Substitutions in a nanobody modelled against a Deinococcus PqqD family protein

The target is a PqqD family protein from Deinococcus, or possibly one domain of it. The site spans several strands, their neighbouring loops and a helical surface, and mixes hydrophobic and acidic side chains. All structures and reported effects on binding come from computation, not experiment.

Target sequence: MNQKYEVNPDVLVTDLDDELALLDPHTSRMYTLNAVGRAIWQALRVGGKREDQLVQVVTQEFDVAASQAQADIRTLLGDLDREGLVRRV

Starting nanobody sequence, the initial lead: EVQLVESGGGLVQPGGSLRLSCAASGRIFSTHRMGWFRQAPGKGRELVASIRSSDDRTYYPDSVEGRFTISRDNAKRMVYLQMNSLRAEDTAVYYCAAWRNITDPDGDSYWGQGTQVTVSS

Modelled complex:
Amino acid sequence: MNQKYEVNPDVLVTDLDDELALLDPHTSRMYTLNAVGRAIWQALRVGGKREDQLVQVVTQEFDVAASQAQADIRTLLGDLDREGLVRRV
Amino acid sequence: EVQLVESGGGLVQPGGSLRLSCAASGRIFSTHRMGWFRQAPGKGRELVASIRSSDDRTYYPDSVEGRFTISRDNAKRMVYLQMNSLRAEDTAVYYCAAWRNITDPDGDSYWGQGTQVTVSS
Repeated sequence: MNQKYEVNPDVLVTDLDDELALLDPHTSRMYTLNAVGRAIWQALRVGGKREDQLVQVVTQEFDVAASQAQADIRTLLGDLDREGLVRRV
Repeated sequence: EVQLVESGGGLVQPGGSLRLSCAASGRIFSTHRMGWFRQAPGKGRELVASIRSSDDRTYYPDSVEGRFTISRDNAKRMVYLQMNSLRAEDTAVYYCAAWRNITDPDGDSYWGQGTQVTVSS
């Protein structure tokens, strides 16, 4: 809950309208984020954020319950962290 | 083993056209987003076109919009990049690539080996 995350600044980012493409130049791996993931990434890019701050970003932009947003954010941050696209700070 | 094989690069004058081709395996072709990246000397890789396998939705950055067209032929498992009105700044190695959403299982990404496009008078 108090853990902050920030984006890995080496990741190359391309906006695909409502989605986002991420390229890690060190591993040559690429990933797509859907619209919710795009919003989360953009929030993290302006500065480190806690999960509760990201819940607020998601619930303000999308019509989803806070408990669902929390679960989705936790899953996404886990995936991003596993792939080295974000870091815990 | 999955391979992407590009072809069609070459030397062309400004204002000219080239068509790049990328052959992909059937599994990649049906399940992955495919696209073209380019890399000029001393620069990072830049996405210049993508096509989504589920609905053929395309994307182009402003730098190539209206000049480049991505398409695919499902029967041949080919992805194409038609490049028209080429400019010197389009000079780069062009790579075919395939990737998926980060949450998908087996979300490996794939690259071809690249084909050189040189736009020069």

Numbering is sequential along each chain. Every substitution is in the nanobody, and each mutant is built on and compared with the current lead.

The first mutant carries p.Ser50Gly in CDR2, and the predicted verdict is destabilizing for binding. Ser50 only grazes target Leu16, and glycine makes no lasting contact. Nanobody Arg33 also loses touch with target Leu16, and the Ser109 contact with target Met30 loosens, suggesting that the serine helps position other residues.

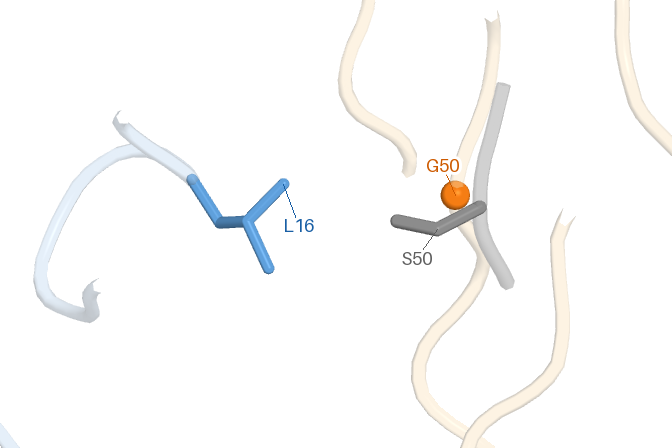
The p.Ser50Gly site near target Leu16, with the old side chain gray, the new one orange and target residues blue. Throughout, dashed lines are the polar contacts of just the one model drawn; the text counts only contacts that most of the models share.

For p.Asn101Asp in CDR3, predicted binding is steady, and the lead is unchanged. Asn101 hydrogen-bonds to the backbone of target Thr32, whereas aspartate only brushes Thr32 and Asn34. That bond seems to contribute little.

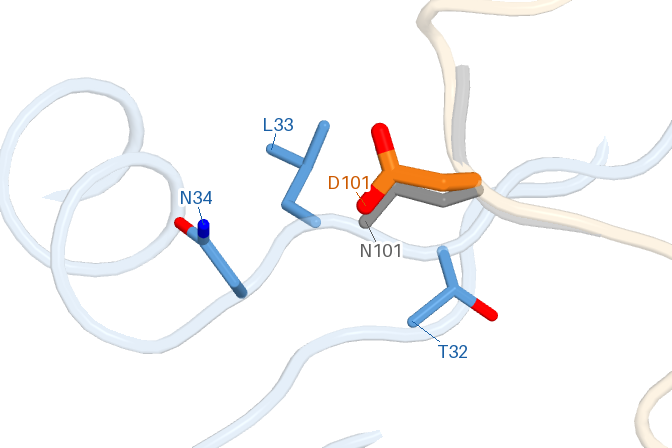
The p.Asn101Asp site with target Thr32, Leu33 and Asn34.

For the CDR3 variant p.Trp99Met, modelled binding improves, making it the current lead. Tryptophan lies against target Met30 and Tyr31 and hydrogen-bonds to Thr32, while methionine retains only Met30. Nanobody Asn101 loses its hydrogen bond, but Arg33 reaches target Thr32, and Arg52 and Arg100 gain salt bridges to target Asp18 and Glu83, respectively. The slimmer, flexible side chain may let the loops settle closer.

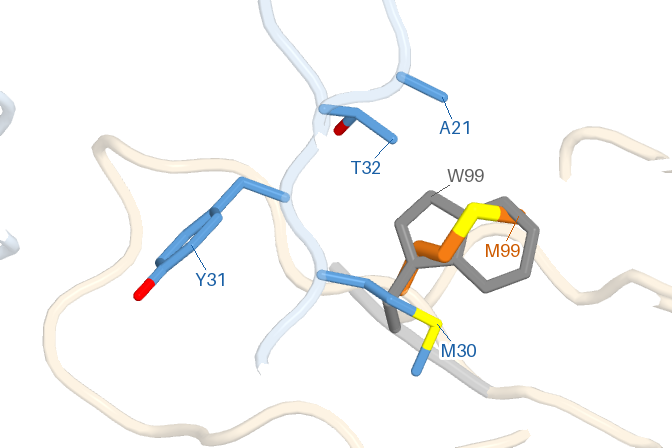
The p.Trp99Met site with target Ala21, Met30, Tyr31 and Thr32.

With p.Ile102Phe in CDR3, the binder is predicted to underperform the current lead. Ile102 nestles among target Tyr31, Leu33, Asp79, Leu80 and Glu83, and forms a backbone-to-backbone hydrogen bond with Thr32. Phenylalanine keeps all of this and adds target Leu85, so the contacts do not explain the decline.

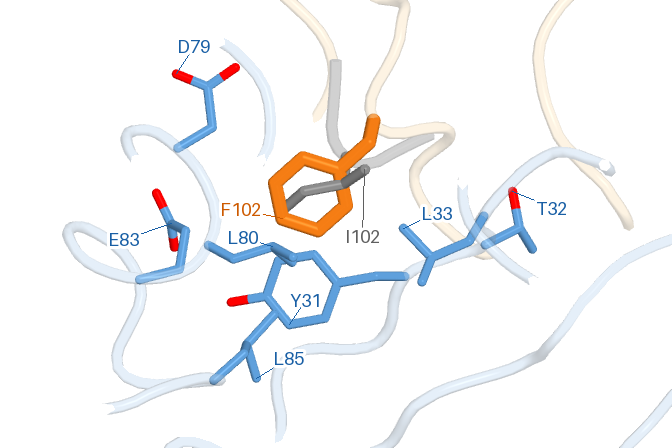
The p.Ile102Phe site with target Tyr31, Leu33, Asp79, Leu80, Glu83 and Leu85.

In CDR3, p.Ala97Val is expected to leave binding about as it is, and is not retained. Both small hydrophobic side chains rest against target Met30, and the added bulk finds no new partner.

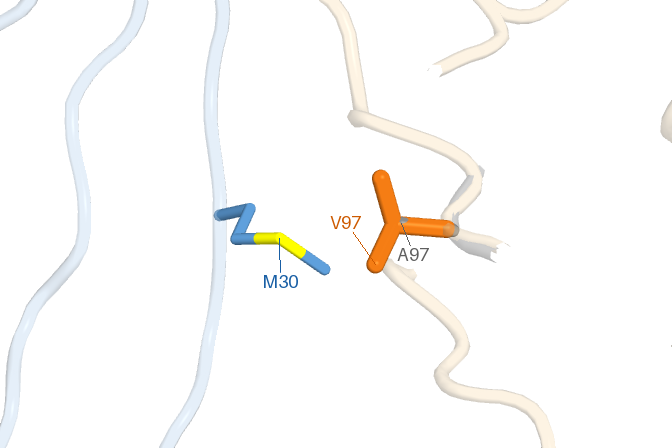
The p.Ala97Val site beside target Met30.

The next mutant combines p.Arg33Tyr in CDR1, p.Asp56Gly in CDR2, and p.Asn101Ser and p.Ser109Asn in CDR3, and is predicted to be strongly destabilizing for binding. Tyr33 still touches target Leu16 and Thr32 but trades the arginine's salt bridges with Asp18 and Glu19 for a hydrogen bond to Glu19. Nanobody Arg52 also loses target Asp18, although Tyr59 gains Asp15. Position 56 stays out of contact, 101 remains marginal, and 109 keeps target Met30. Weaker charge pairing may contribute, but no single substitution can be blamed.

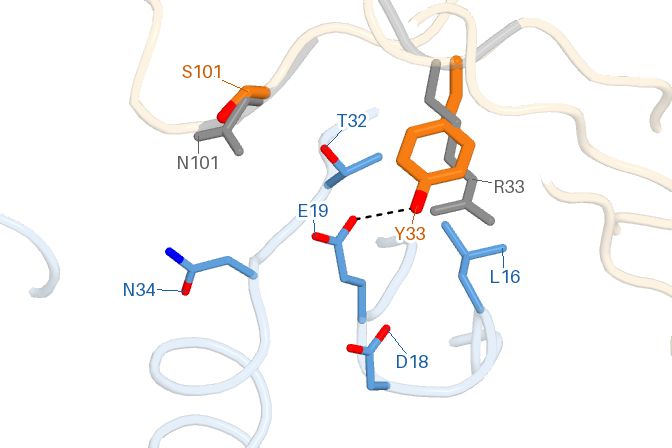
The p.Arg33Tyr and p.Asn101Ser sites with target Leu16, Asp18, Glu19, Thr32 and Asn34.

For p.Met99Ile, computed binding holds steady, and the lead keeps methionine. The branched isoleucine extends the contact from target Met30 to Tyr31 and Thr32, and nanobody Arg100 also meets Tyr31, without evident benefit.

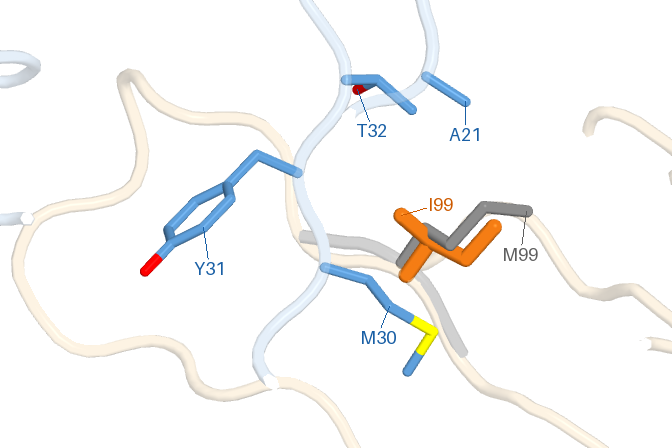
The p.Met99Ile site with target Ala21, Met30, Tyr31 and Thr32.

For the p.Ser109Asn variant alone, predicted binding deteriorates. Both residues lie against target Met30 and hydrogen-bond to its backbone, and asparagine additionally touches Arg29. No lost contact accounts for the result, though the shorter serine may fit this strand edge more comfortably.

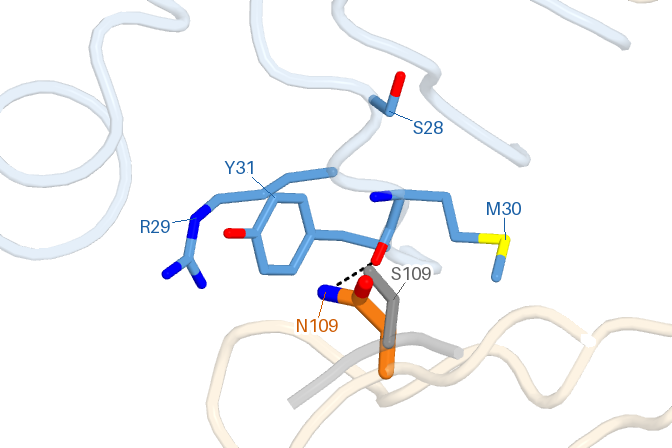
The p.Ser109Asn site with target Ser28, Arg29, Met30 and Tyr31.

With p.Arg33Ile, p.Ala97Val, p.Asn101Leu and p.Ile102Phe in place, the binder is predicted to outbind the current lead, and all four are carried forward. Ile33 keeps only target Thr32, giving up Leu16 and the salt bridges to Asp18 and Glu19, while nanobody His32 now engages Glu19 with a hydrogen bond. Val97 stays on target Met30, Leu101 settles against Asn34, and Phe102 adds Leu76 and Leu85 to the isoleucine's contacts. Framework Phe37 gains target Leu23, and Arg100 loses Glu83. Broader hydrophobic contact plausibly offsets the lost charge pairs. Since Val97 alone is neutral and Phe102 alone unfavorable, credit belongs to the combination.

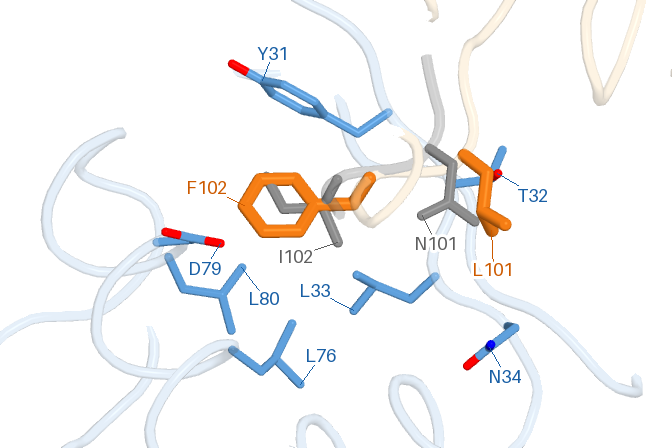
The p.Ile102Phe and p.Asn101Leu sites with target Tyr31, Thr32, Leu33, Asn34, Leu76, Asp79 and Leu80.

The substitution p.Ser50Val is expected to weaken binding greatly. Serine lightly touches target Leu16, whereas the valine mutant cannot be placed reliably on the target. With glycine also unfavorable, this position may need a side chain that is small and polar.

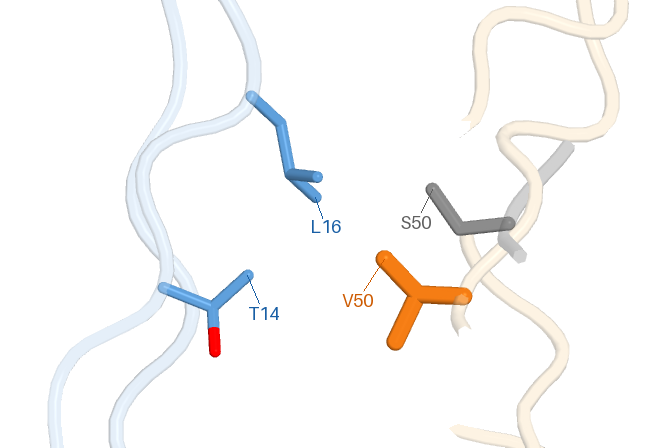
The p.Ser50Val site with target Thr14 and Leu16.

For p.Arg57Tyr in CDR2, the predicted verdict is destabilizing for binding. Arginine forms a salt bridge with target Asp18, whereas tyrosine merely leans against Asp17. A neutral ring probably complements this acidic loop less well than a positive charge.

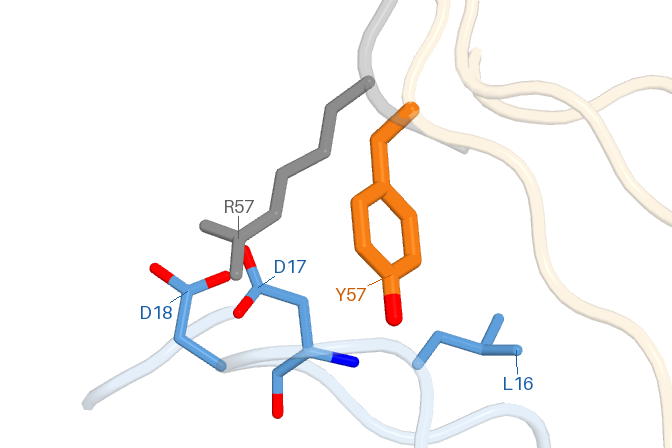
The p.Arg57Tyr site with target Leu16, Asp17 and Asp18.

For p.His32Asn in CDR1, p.Tyr59Lys in CDR2, and p.Leu101His and p.Phe102Asp in CDR3 together, predicted binding is much lower. No dependable binding mode emerges. In the lead, His32 bonds to target Glu19, Tyr59 covers Thr14 and Leu16, Leu101 meets Asn34, and Phe102 occupies the leucine-rich pocket. Aspartate would be costly to bury there, near target Asp79 and Glu83, but its effect is not isolated.

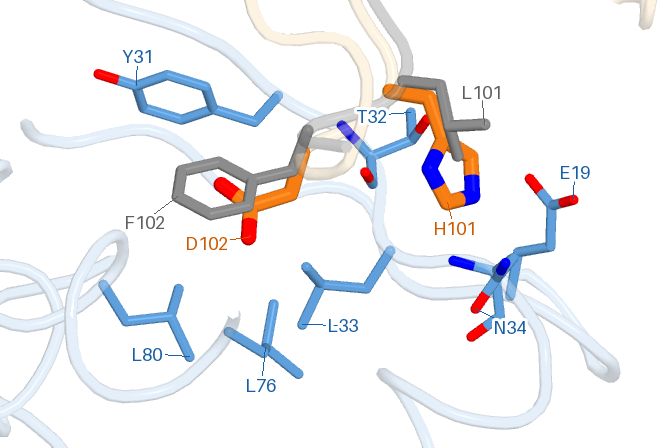
The p.Phe102Asp and p.Leu101His sites, overlaid on the earlier design's pose, with target Glu19, Tyr31, Leu33, Asn34, Leu76 and Leu80.

For the p.His32Lys variant, modelled binding deteriorates sharply, and the complex becomes uncertain. Histidine hydrogen-bonds to target Glu19 and lies against both Glu19 and Thr32. Lysine could in principle pair with the glutamate, so the ring's shape and bonding geometry may matter more than positive charge.

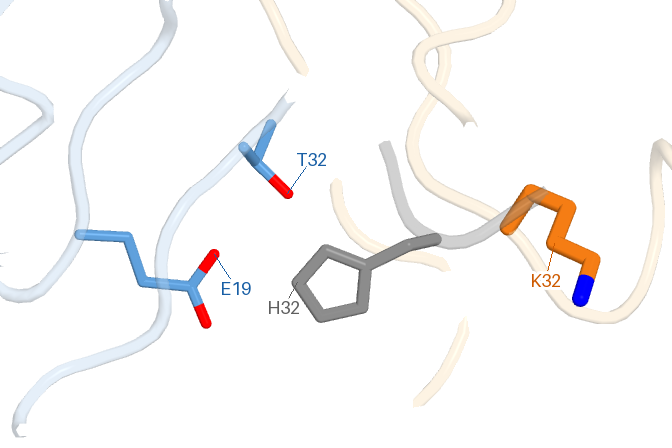
The p.His32Lys site, overlaid on the earlier design's pose, with target Glu19 and Thr32.

With p.Arg52Gly and p.Tyr59Ile in CDR2 and p.Leu101Tyr and p.Ser109Asp in CDR3, the binder is predicted to fall far short of the current lead. Its placement is unresolved. Glycine cannot reproduce the Arg52 salt bridges to target Asp18 and Glu19. The other substitutions alter residues that meet target Thr14 and Leu16, Asn34, and Met30, respectively, so the cause may be shared.

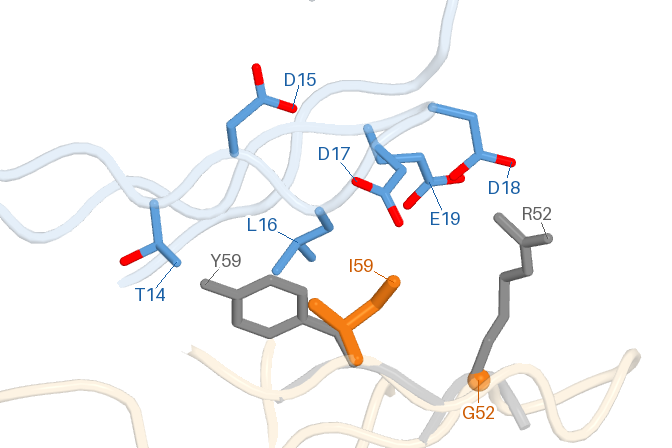
The p.Tyr59Ile and p.Arg52Gly sites, overlaid on the earlier design's pose, with target Thr14, Asp15, Leu16, Asp17, Asp18 and Glu19.

Together, the CDR3 substitutions p.Met99Ala, p.Arg100Gln, p.Leu101Asn and p.Phe102Lys are expected to weaken binding severely. No credible arrangement is found. In the lead, this stretch covers target Ala21 and Met30 through Asn34, with backbone hydrogen bonds from positions 100 and 102 to Thr32. Shrinking position 99 and making 101 and 102 polar probably strips away hydrophobic support, although the individual effects are unknown.

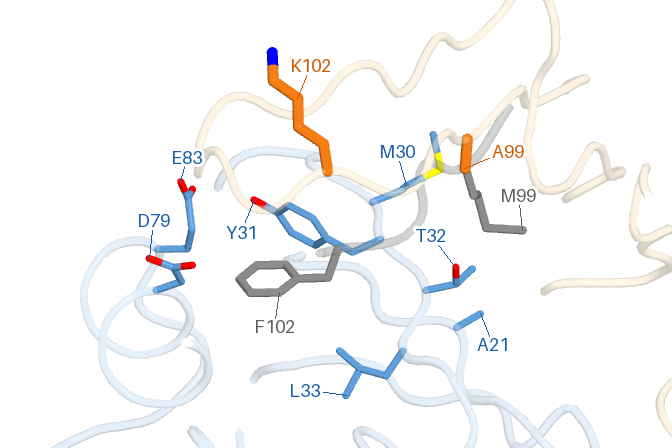
The p.Phe102Lys and p.Met99Ala sites, overlaid on the earlier design's pose, with target Ala21, Met30, Tyr31, Leu33, Asp79 and Glu83.

Applied to the current lead, p.Met99Ile is predicted to be stabilizing for binding, and it is carried forward. Methionine touches target Ala21, Met30 and Thr32, while isoleucine touches Met30 and Tyr31. Nanobody Leu101 gains target Thr32 and Trp111 closes against Ser28, as His32, Ile33 and Arg100 shed some contact. The same substitution is neutral in the earlier background, so its value appears to depend on the neighbouring residues.

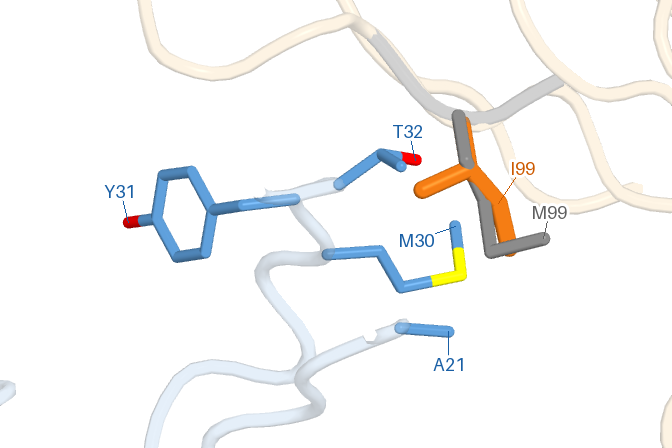
The p.Met99Ile site with target Ala21, Met30, Tyr31 and Thr32.

For p.Arg52Lys in CDR2 with p.Val97Ile, p.Phe102Trp and p.Tyr110Asn in CDR3, computed binding is far lower. The mutant has no well-defined position on the target. In the lead, Arg52 bridges target Asp18 and Glu19, Val97 rests on Met30, Tyr110 skims Met30, and Phe102 fills the pocket. Lysine may bridge the acids less well, and the larger residues at 97 and 102 may crowd the interface, but neither idea is tested separately.

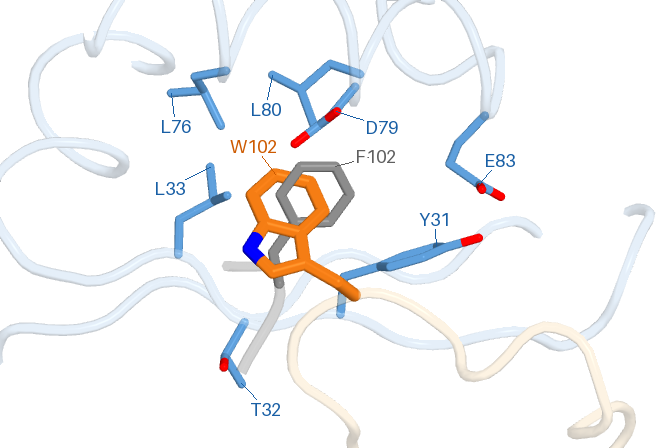
The p.Phe102Trp site with target Tyr31, Leu33, Leu76, Asp79, Leu80 and Glu83.

The best design overall carries p.Arg33Ile, p.Ala97Val, p.Met99Ile, p.Asn101Leu and p.Ile102Phe. It is predicted to bind far better than the starting nanobody, and its interface is modelled with confidence.

Final nanobody sequence: EVQLVESGGGLVQPGGSLRLSCAASGRIFSTHIMGWFRQAPGKGRELVASIRSSDDRTYYPDSVEGRFTISRDNAKRMVYLQMNSLRAEDTAVYYCVAIRLFTDPDGDSYWGQGTQVTVSS

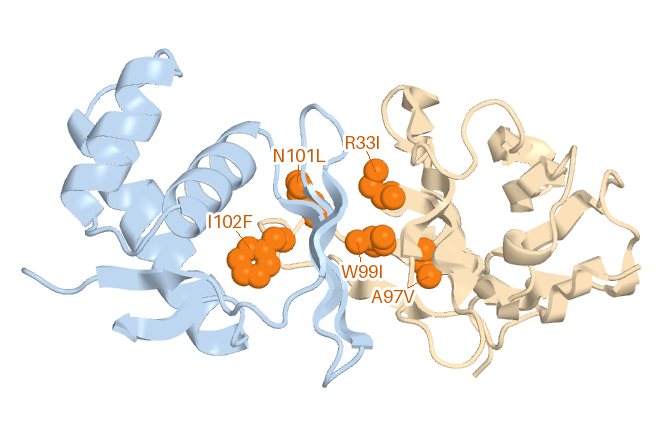
The whole final complex, with the target pale blue, the nanobody pale orange and side chains that differ from the start as orange spheres.

The predictions favor a binder that follows the target's Met30 to Leu33 strand, hydrogen-bonding to Thr32 through the backbone at nanobody positions 100 and 102. Target Met30 is enclosed by Phe37, Val97, Ile99, Ser109 and Trp111, with an aliphatic side chain preferred to tryptophan at 99. Phe102 fills the pocket lined by target Tyr31, Leu33, Leu76, Leu80 and Leu85, but is favored only in the combination that includes Ile33, Val97 and Leu101. The target's acidic Asp18 and Glu19 are best met by arginines at 52 and 57 and histidine at 32. Nanobody Tyr59 and Leu47 cover the patch at target Thr14 and Leu16, and framework Arg45 contacts target Leu23, Pro25 and Ser28. The predictions disfavor glycine or valine in place of Ser50, asparagine at 109, lysine at 32 and tyrosine at 57. Charged residues or tryptophan at 102, and replacement of Arg52, also look unfavorable, although that evidence comes only from combined mutants.